# Reading a nanobody interface with Prp

The target is Prp, a ribosomal processing cysteine protease from Catenibacterium. Its binding site combines a helical surface with neighbouring strands.

Target sequence: MTHVDVVYHAGQIQSIKVEGHAGQDEYGKDLACAGISTAVVGIYNMLEAKGFMKDGNLANVESGYSYFEIFNNREDYQIILETLLKILETVEYSYEQYVKINTREV

The binder is a nanobody, a single antibody domain with three binding loops, CDR1, CDR2 and CDR3.

Starting sequence: EVQLVESGGGLVQAGGSLRLSCAASGSNFRFNNMRWYRQAPGKQRELVASISSRGTTYYVDSVKGRFTISRDNAENTLYLQMNSLKPEDTAVYYCWDFDPFNPGVTYWGQGTQVTVSS

The two are predicted to dock like this:
């Protein structure tokens, strides 16, 4: 089960945590895990290219844990992270038993 | 428990060089972007440089071309090579880390003093 935790502040994404997206024991790998892993790495790479490490935190643990947190917001960061969330929601719709998305406002 | 211990500060003449180290224990170091901050007397703590887990770097304009941030993921050590030092670089320099598993949790070292005389 992949868990996605989204934190909002003032209606904008503050952080996204994605965990459990690396299936270690699955023959041929789960399609949901492969899709999530590709999306997370792609978003990580885009944020890095935009200089996100000066305005937030990035962590990507190869065993299936990724974390994105904004300290100093920019419009392009919101669009990039909203894109990740939409991709994760798409996977959740198709693979409901494998993905859970939780949202909270702080 | 995460501990960050900075070292390598000291007194140096303008135009000189120093290399700061930050030993990180208990950290998720190899997965995290890491940062150096500095705080001059009477000023707010400011970002100096950051480095992603993959080695991509960012520098504030005032140090670009003079300072080099680097990391040794095998030794969990962050470095700041400071060349062509100016009196305006005088500050306490801090290593910074975060807990990727607990949003909002961050860690600071004790700091190391850098003093640049003219």
């Amino acid at each position: 089960m992949t868990h996605v935790d989204v934190v909002y502040h003032a209606g904008q994404i503050q952080s996204i945590k994605v965990e459990g997206h690396a299936g270690q024991d699955e023959y041929g790998k789960d399609l949901a895990c492969a899709g999530i892993s590709t999306a997370v790495v792609g978003i990580y790479n885009m944020l890095e290219a935009k200089g996100f490490m000066k305005d937030g935190n990035l962590a990507n643990v190869e065993s299936g844990y990724s974390y994105f947190e904004i300290f100093n917001n920019r419009e392009d960061y919101q669009i990039i992270l909203e894109t990740l969330l939409k991709i994760l929601e798409t996977v959740e719709y198709s693979y409901e038993q494998y993905v859970k998305i939780n949202t909270r406002e702080v | 428990e995460v501990q960050l211990v900075e070292s390598g500060g000291g007194l140096v003449q303008a135009g000189g060089s120093l290399r700061l180290s930050c030993a990180a224990s208990g950290s998720n170091f190899r997965f995290n972007n890491m940062r150096w901050y500095r705080q001059a007397p009477g000023k707010q703590r400011e970002l100096v440089a950051s480095i992603s887990s993959r080695g991509t770097t960012y520098y504030v304009d005032s140090v670009k071309g003079r300072f080099t941030i680097s990391r040794d993921n095998a030794e969990n050590t962050l470095y700041l090579q400071m060349n062509s030092l100016k009196p305006e670089d005088t500050a306490v320099y801090y290593c910074w880390d975060f807990d990727p598993f607990n949003p909002g949790v961050t860690y600071w070292g004790q700091g190391t003093q850098v003093t640049v005389s003219s």

Residues are numbered sequentially along each chain, without an antibody numbering scheme. Every structure and binding outcome here is a computational prediction, not a measurement.

At the start, the binder's CDR2 faces the target's helical residues Y44, N45, E48, M53 and K54. CDR3 covers target strand residues N57, A59, Y65 and Y67, and CDR1 lies between the two patches. Each step mutates the binder and compares the result with the working design, the best version so far.

## The CDR2 rim and the CDR3 tip

Step 1. After Y58N, the predicted affinity for the target is much lower. Binder Y58 rests against target K54, whereas the asparagine variant has no reliable bound position. A tyrosine ring offers a broad surface to the hydrocarbon part of a lysine, and asparagine is probably too short and polar to replace it. The starting sequence remains the working design.

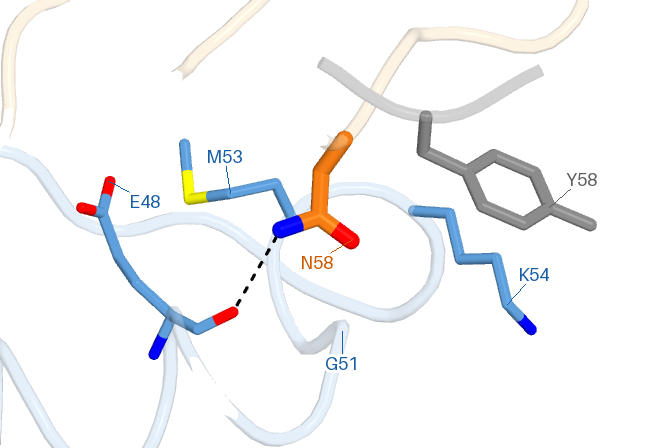
Y58N near target E48, G51, M53 and K54, with the old side chain gray, the new one orange and target residues blue. Here and below, any dashes link polar atoms that lie close in one sampled model; the text follows the consensus of the predictions, so the two can differ.

Step 2. Together, R54E and Y58Q are predicted to destabilize the complex severely. Binder R54 lies against target Y44 and hydrogen-bonds to N45, while Y58 covers target K54. With both replaced, the model cannot place the binder with confidence. Glutamate might be repelled by nearby target E48, and glutamine lacks the ring, but their effects cannot be separated. Neither is kept.

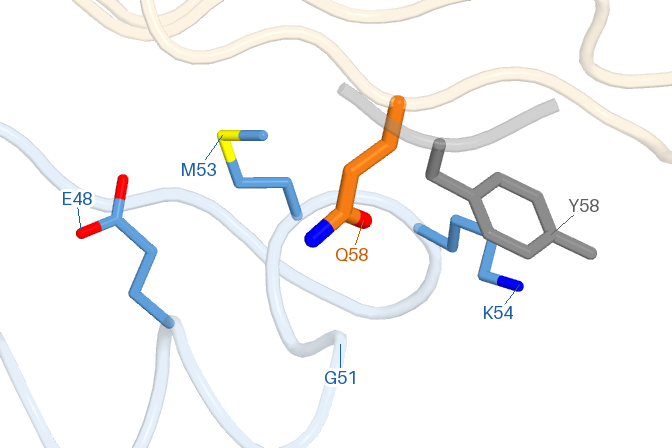
Y58Q beside target E48, G51, M53 and K54.

Step 3. Put simply, P100Y is expected to make this binder stick far less tightly. Binder P100, in CDR3, sits on target A59 and Y67, and its backbone hydrogen-bonds to Y65. No convincing complex emerges with tyrosine, whose large, rigid ring may not fit against these strands. Proline stays.

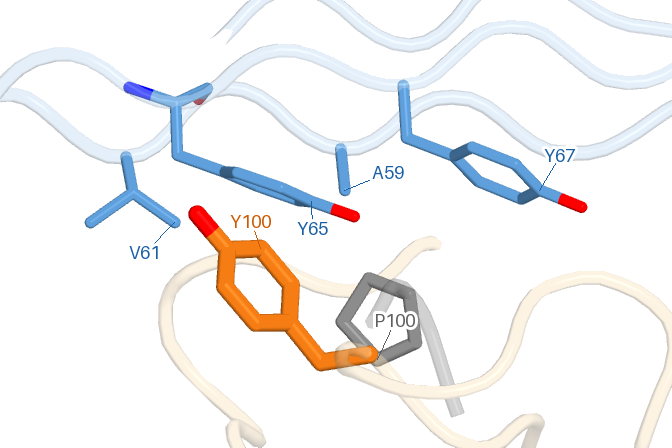
P100Y overlaid on the earlier pose, with target A59, V61, Y65 and Y67.

Step 4. S53D leaves a much weaker binder in the prediction. The CDR2 serine hydrogen-bonds to target Y44, while the aspartate variant finds no dependable placement. Aspartate can accept hydrogen bonds too, but its charge may be costly to shield from water here. It is discarded.

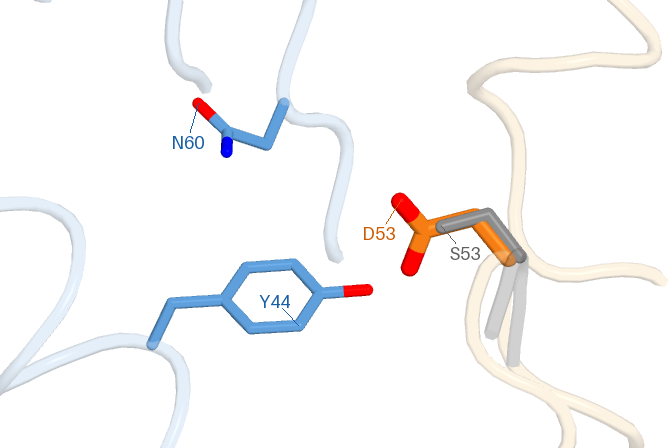
S53D overlaid on the earlier pose, near target Y44 and N60.

Step 5. After P100L, the computed affinity is higher. Leucine keeps the backbone hydrogen bond to target Y65 and now leans on that residue, in place of proline's contacts with A59 and Y67. Elsewhere, binder N33 trades its bond to the target M53 backbone for one to N57, and binder F98 loses touch with A59. Leucine is nonpolar but more flexible than tyrosine, which may let it settle against Y65 without crowding. P100L enters the working design.

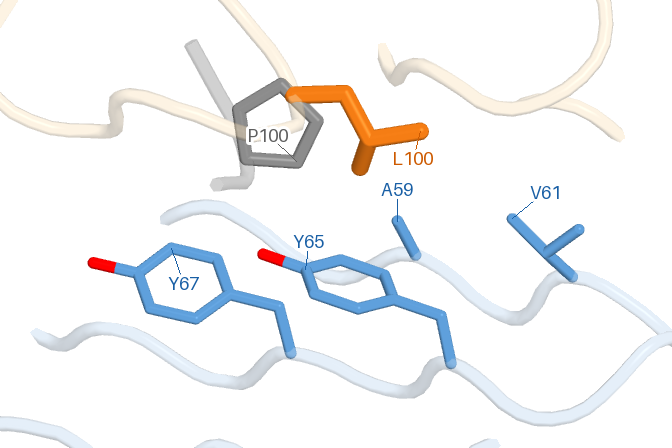
P100L among target A59, V61, Y65 and Y67.

## The central backbone and its flanks

Step 6. R35L destabilizes the modelled complex. Binder R35, in CDR1, hydrogen-bonds to the backbone of target M53 and G56 and lies against F71. Leucine only grazes M53 and K54, and neighbouring contacts rearrange. Exposed backbone carbonyls need hydrogen-bond donors, so the likely problem is that leucine has neither arginine's donors nor its reach. R35 is retained.

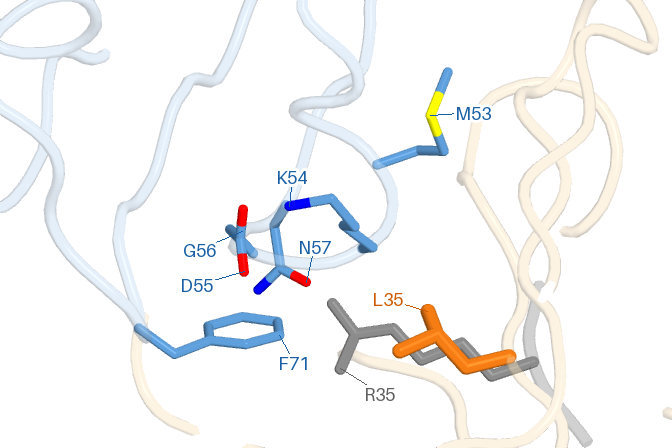
R35L with target M53, K54, G56, N57 and F71.

Step 7. L100P with F101K is predicted to make the binder hold on far less tightly. The restored proline touches target A59, Y65 and Y67, and lysine lies on Y65 as binder F101 did. Binder N33 loses its bond to target N57, but the contacts hardly explain so large a fall. Undoing step 5 probably contributes, and the added positive charge may too. Both mutations are dropped.

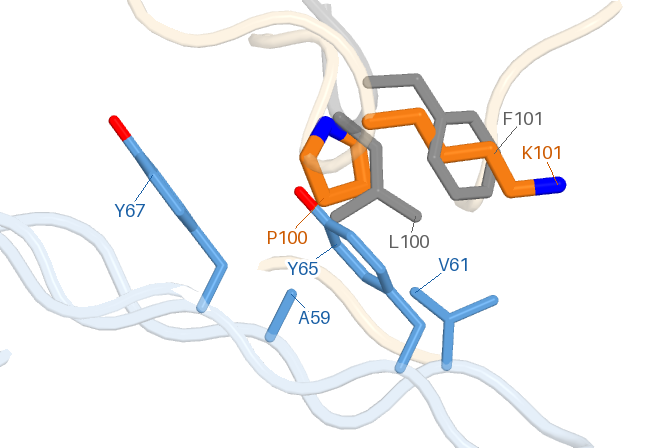
L100P and F101K beside target A59, V61, Y65 and Y67.

Step 8. S50V and F98S leave a weaker predicted binder. In CDR2, valine keeps serine's contact with target M53 but cannot make its hydrogen bond to the M53 backbone. In CDR3, a broad ring against target N57 gives way to a small serine that hydrogen-bonds to it. Either loss could matter, and the new bond does not appear to compensate. The working design is unchanged.

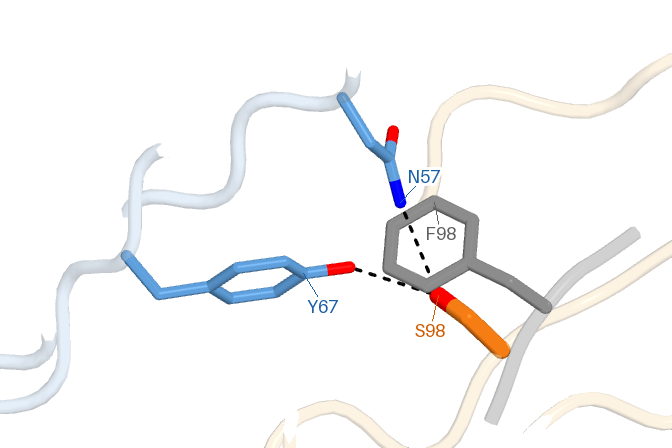
F98S near target N57 and Y67.

Step 9. After R54K and Y58R, the expected affinity is much lower. In the working design, binder R54 forms a salt bridge with target E48 as well as contacting Y44 and N45, and binder Y58 covers target K54. The variant has no trustworthy bound arrangement. Lysine keeps the charge but lacks arginine's flat, hydrogen-bonding head, while the new arginine puts positive charge beside K54. Either could be responsible, and neither is adopted.

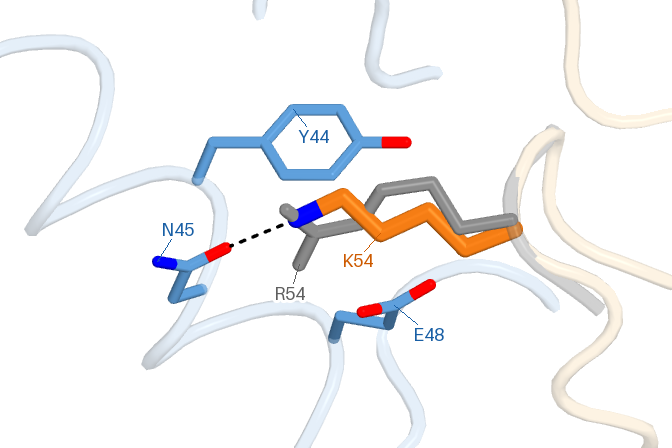
R54K facing target Y44, N45 and E48.

Step 10. S52M strongly destabilizes the predicted complex. Binder S52 nestles against target E48 and hydrogen-bonds to it; with methionine, the docking becomes uncertain. The longer side chain has no hydroxyl to offer the glutamate and probably crowds the helix. Serine remains.

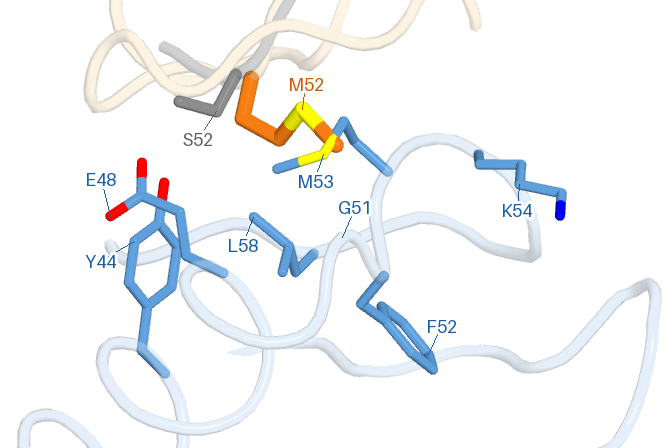
S52M overlaid on the earlier pose, with target Y44, E48, M53 and L58.

Step 11. Put simply, T57A with W96D makes this binder stick more tightly in the model. Binder position 57 has no lasting target contact before or after. In CDR3, W96 lies on target N57 and F71, and aspartate gives up both contacts. Meanwhile, binder R35 gains a hydrogen bond to N57, binder N33 switches from N57 back to the M53 backbone, and binder S50 loses its bond to that backbone. Removing the bulky ring may let this polar network settle differently, but neither mutation is tested alone. Both join the working design.

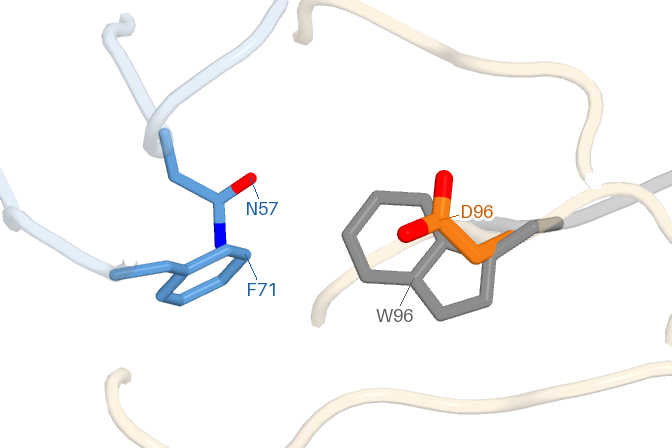
W96D beside target N57 and F71.

## Around the target's M53 and K54

Step 12. S50Q leaves a far weaker binder by prediction. Binder S50 now sits against target M53 and K54 and hydrogen-bonds to the K54 backbone. Glutamine can also form hydrogen bonds, yet no well-defined complex results, which suggests that its length is the obstacle. It is not kept.

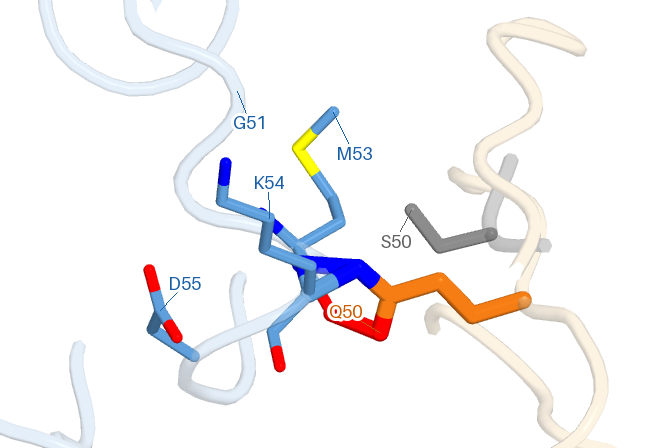
S50Q near target G51, M53, K54 and D55.

Step 13. After S50M, the modelled affinity is much lower. Serine's close fit against target M53 and K54 again gives way to an uncertain placement. A polar and a nonpolar side chain of similar length fare alike, pointing to a shortage of space. The working design keeps serine.

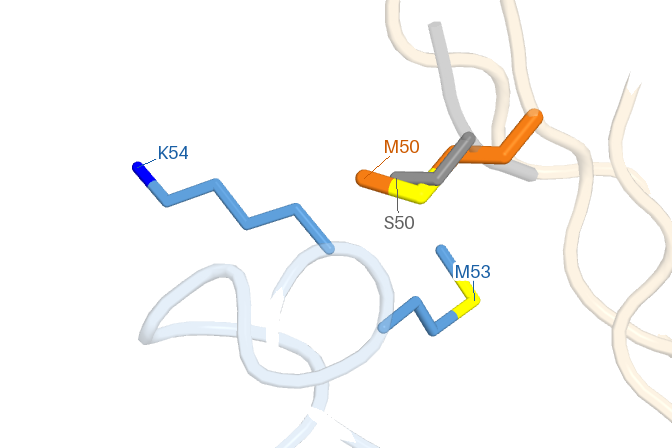
S50M against target M53 and K54.

Step 14. N33F is computed to destabilize the complex greatly. Binder N33, in CDR1, touches target M53 and hydrogen-bonds to the backbone of M53, G56 and L58. The phenylalanine variant cannot be docked convincingly. Its ring would probably cover those polar backbone groups without satisfying them, and it needs more room. N33 stays.

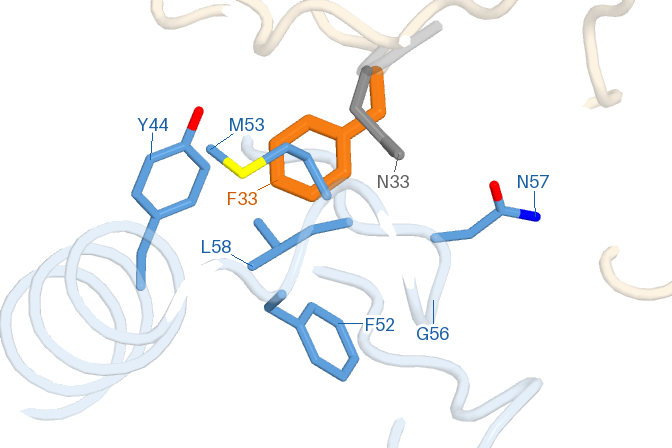
N33F among target Y44, M53, G56, N57 and L58.

## The strand face and the M53 patch

Step 15. P103Y is expected to loosen the binder's grip considerably. Binder P103 rests on target Y67, and with tyrosine the model settles on no clear binding mode. Proline presents a compact surface to an aromatic ring and also restrains the CDR3 backbone, so either the fit or the loop's shape could be lost. Proline is retained.

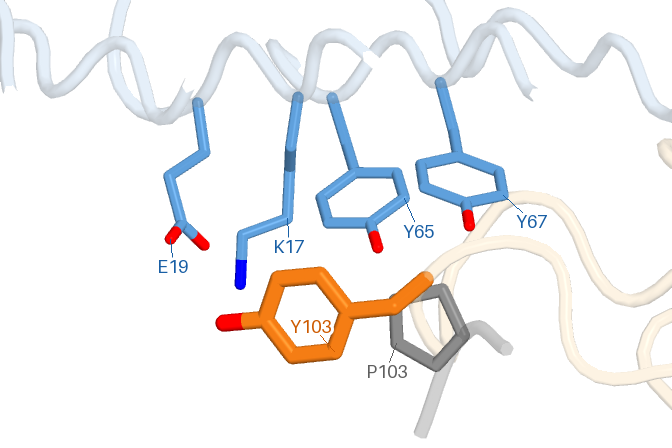
P103Y overlaid on the earlier pose, near target K17, E19, Y65 and Y67.

Step 16. F98K leaves a much weaker predicted binder. At this point binder F98 spreads across target N57, A59 and Y67, whereas the lysine variant lacks a credible placement. A flexible, charged chain is probably a poor substitute for a flat ring on this partly nonpolar surface. The mutation is set aside.

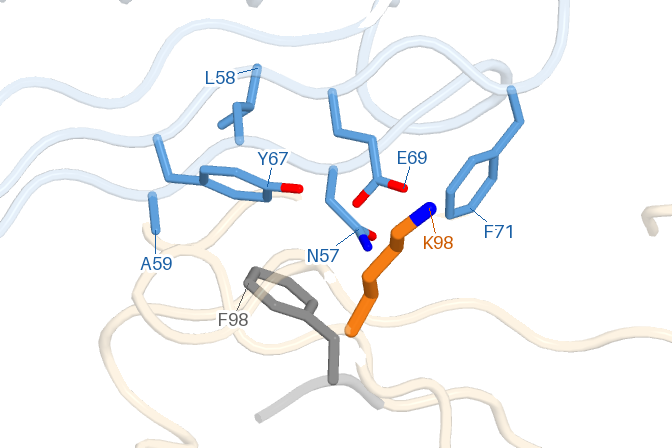
F98K overlaid on the earlier pose, with target N57, A59, Y67 and E69.

Step 17. After F101E, the predicted affinity is higher. Binder F101 no longer makes steady contact with the target, and neither does glutamate, so contacts do not explain the gain. Glutamate may suit a water-exposed position. Charge could matter too, given the lysine in step 7, though that came with another mutation. F101E is carried forward.

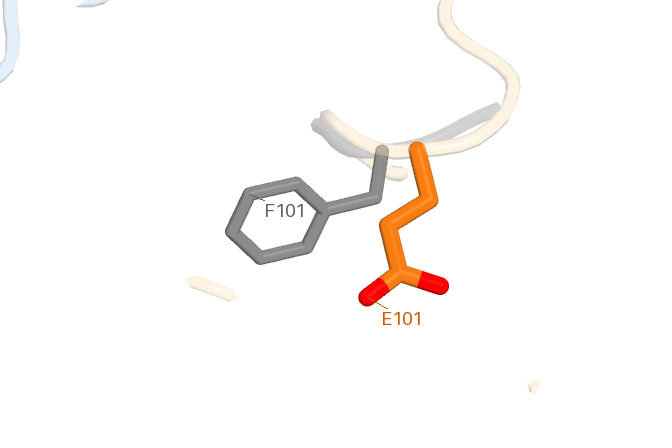
F101E, with no target residue close enough to be drawn.

Step 18. S50P stabilizes the computed complex. Proline lies against target M53 and K54 just as serine does, and by now that serine makes no hydrogen bond to the target. Binder N33 loses its bonds to the M53 and G56 backbone, and binder R35 leaves target F71, so the gain is not a matter of added contacts. Proline may fill the small space more snugly or stiffen the start of CDR2, without the length of glutamine or methionine. It becomes part of the working design.

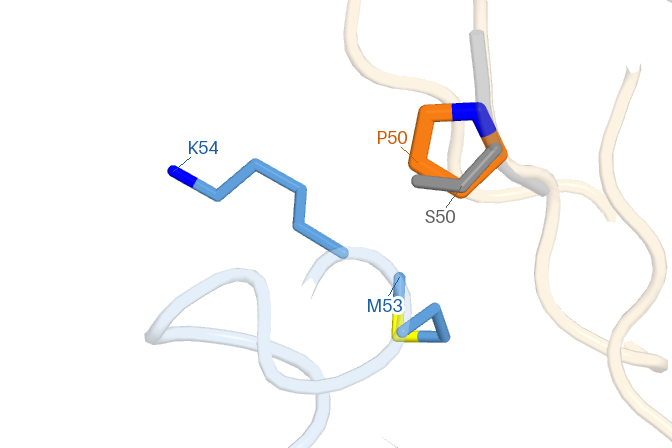
S50P against target M53 and K54.

Step 19. Put simply, P50S with L100V makes this binder stick less tightly in the prediction. Serine still touches target M53 and K54. Valine contacts target K17, Y65 and Y67 but lacks the backbone bond to Y65 seen with leucine. Binder N33 regains backbone bonds while losing target N57, and binder P103 slips off Y67. Reversing step 18 could account for the decline, so valine's own effect is uncertain. Neither mutation is kept.

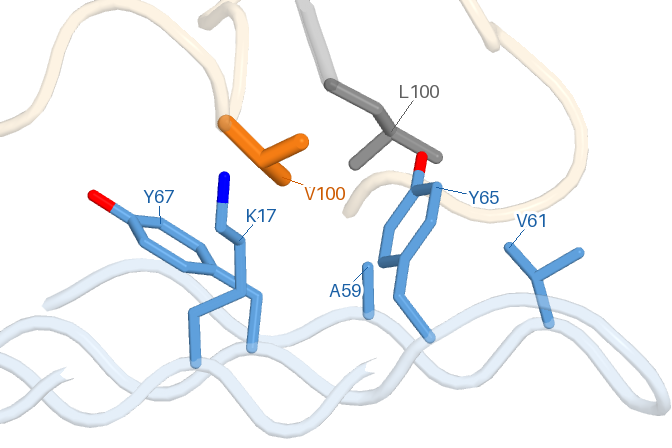
L100V with target K17, A59, V61, Y65 and Y67.

## The whole interface

The best design overall is the one from step 18, carrying S50P, T57A, W96D, P100L and F101E. It is predicted to bind far better than the start, and its interface is modelled with confidence.

Final sequence: EVQLVESGGGLVQAGGSLRLSCAASGSNFRFNNMRWYRQAPGKQRELVAPISSRGTAYYVDSVKGRFTISRDNAENTLYLQMNSLKPEDTAVYYCDDFDLENPGVTYWGQGTQVTVSS

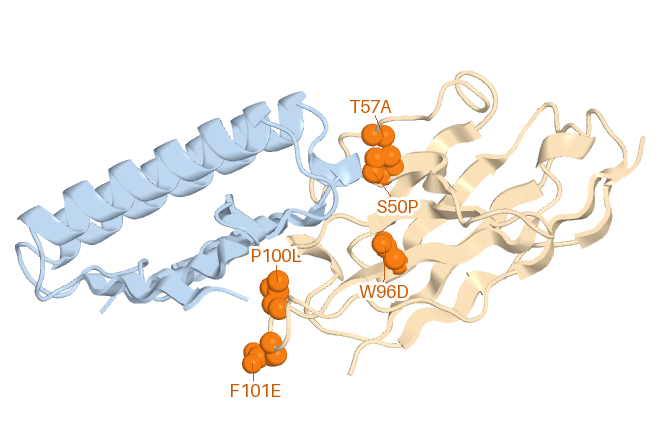
The final complex, with the target pale blue, the binder pale orange and side chains that differ from the start as orange spheres.

Along the target's helical surface, the predictions favor small hydroxyl side chains at binder positions 52 and 53, bonding to target E48 and Y44. Binder position 50 does best with a compact proline against M53 and K54. Binder Y58 covers that same patch and, in the final model, bonds to the E48 and A49 backbone. Binder R54 reaches target Y44, N45 and E48, though it is only ever mutated alongside Y58.

In the centre, the predictions favor hydrogen-bonding side chains, binder N33 and R35, to meet target N57 and the backbone from M53 to L58. On the strands they favor nonpolar surfaces of moderate size: binder F98 over N57 and A59, L100 on Y65, and P103 on Y67. Away from direct contact, glutamate is preferred at binder position 101, and A57 and D96 are supported as a pair.

The models argue against long side chains at binder positions 50 and 52, nonpolar replacements at 33 and 35, aspartate at 53, lysine at 98, tyrosine at 100 or 103, and loss of the ring at 58.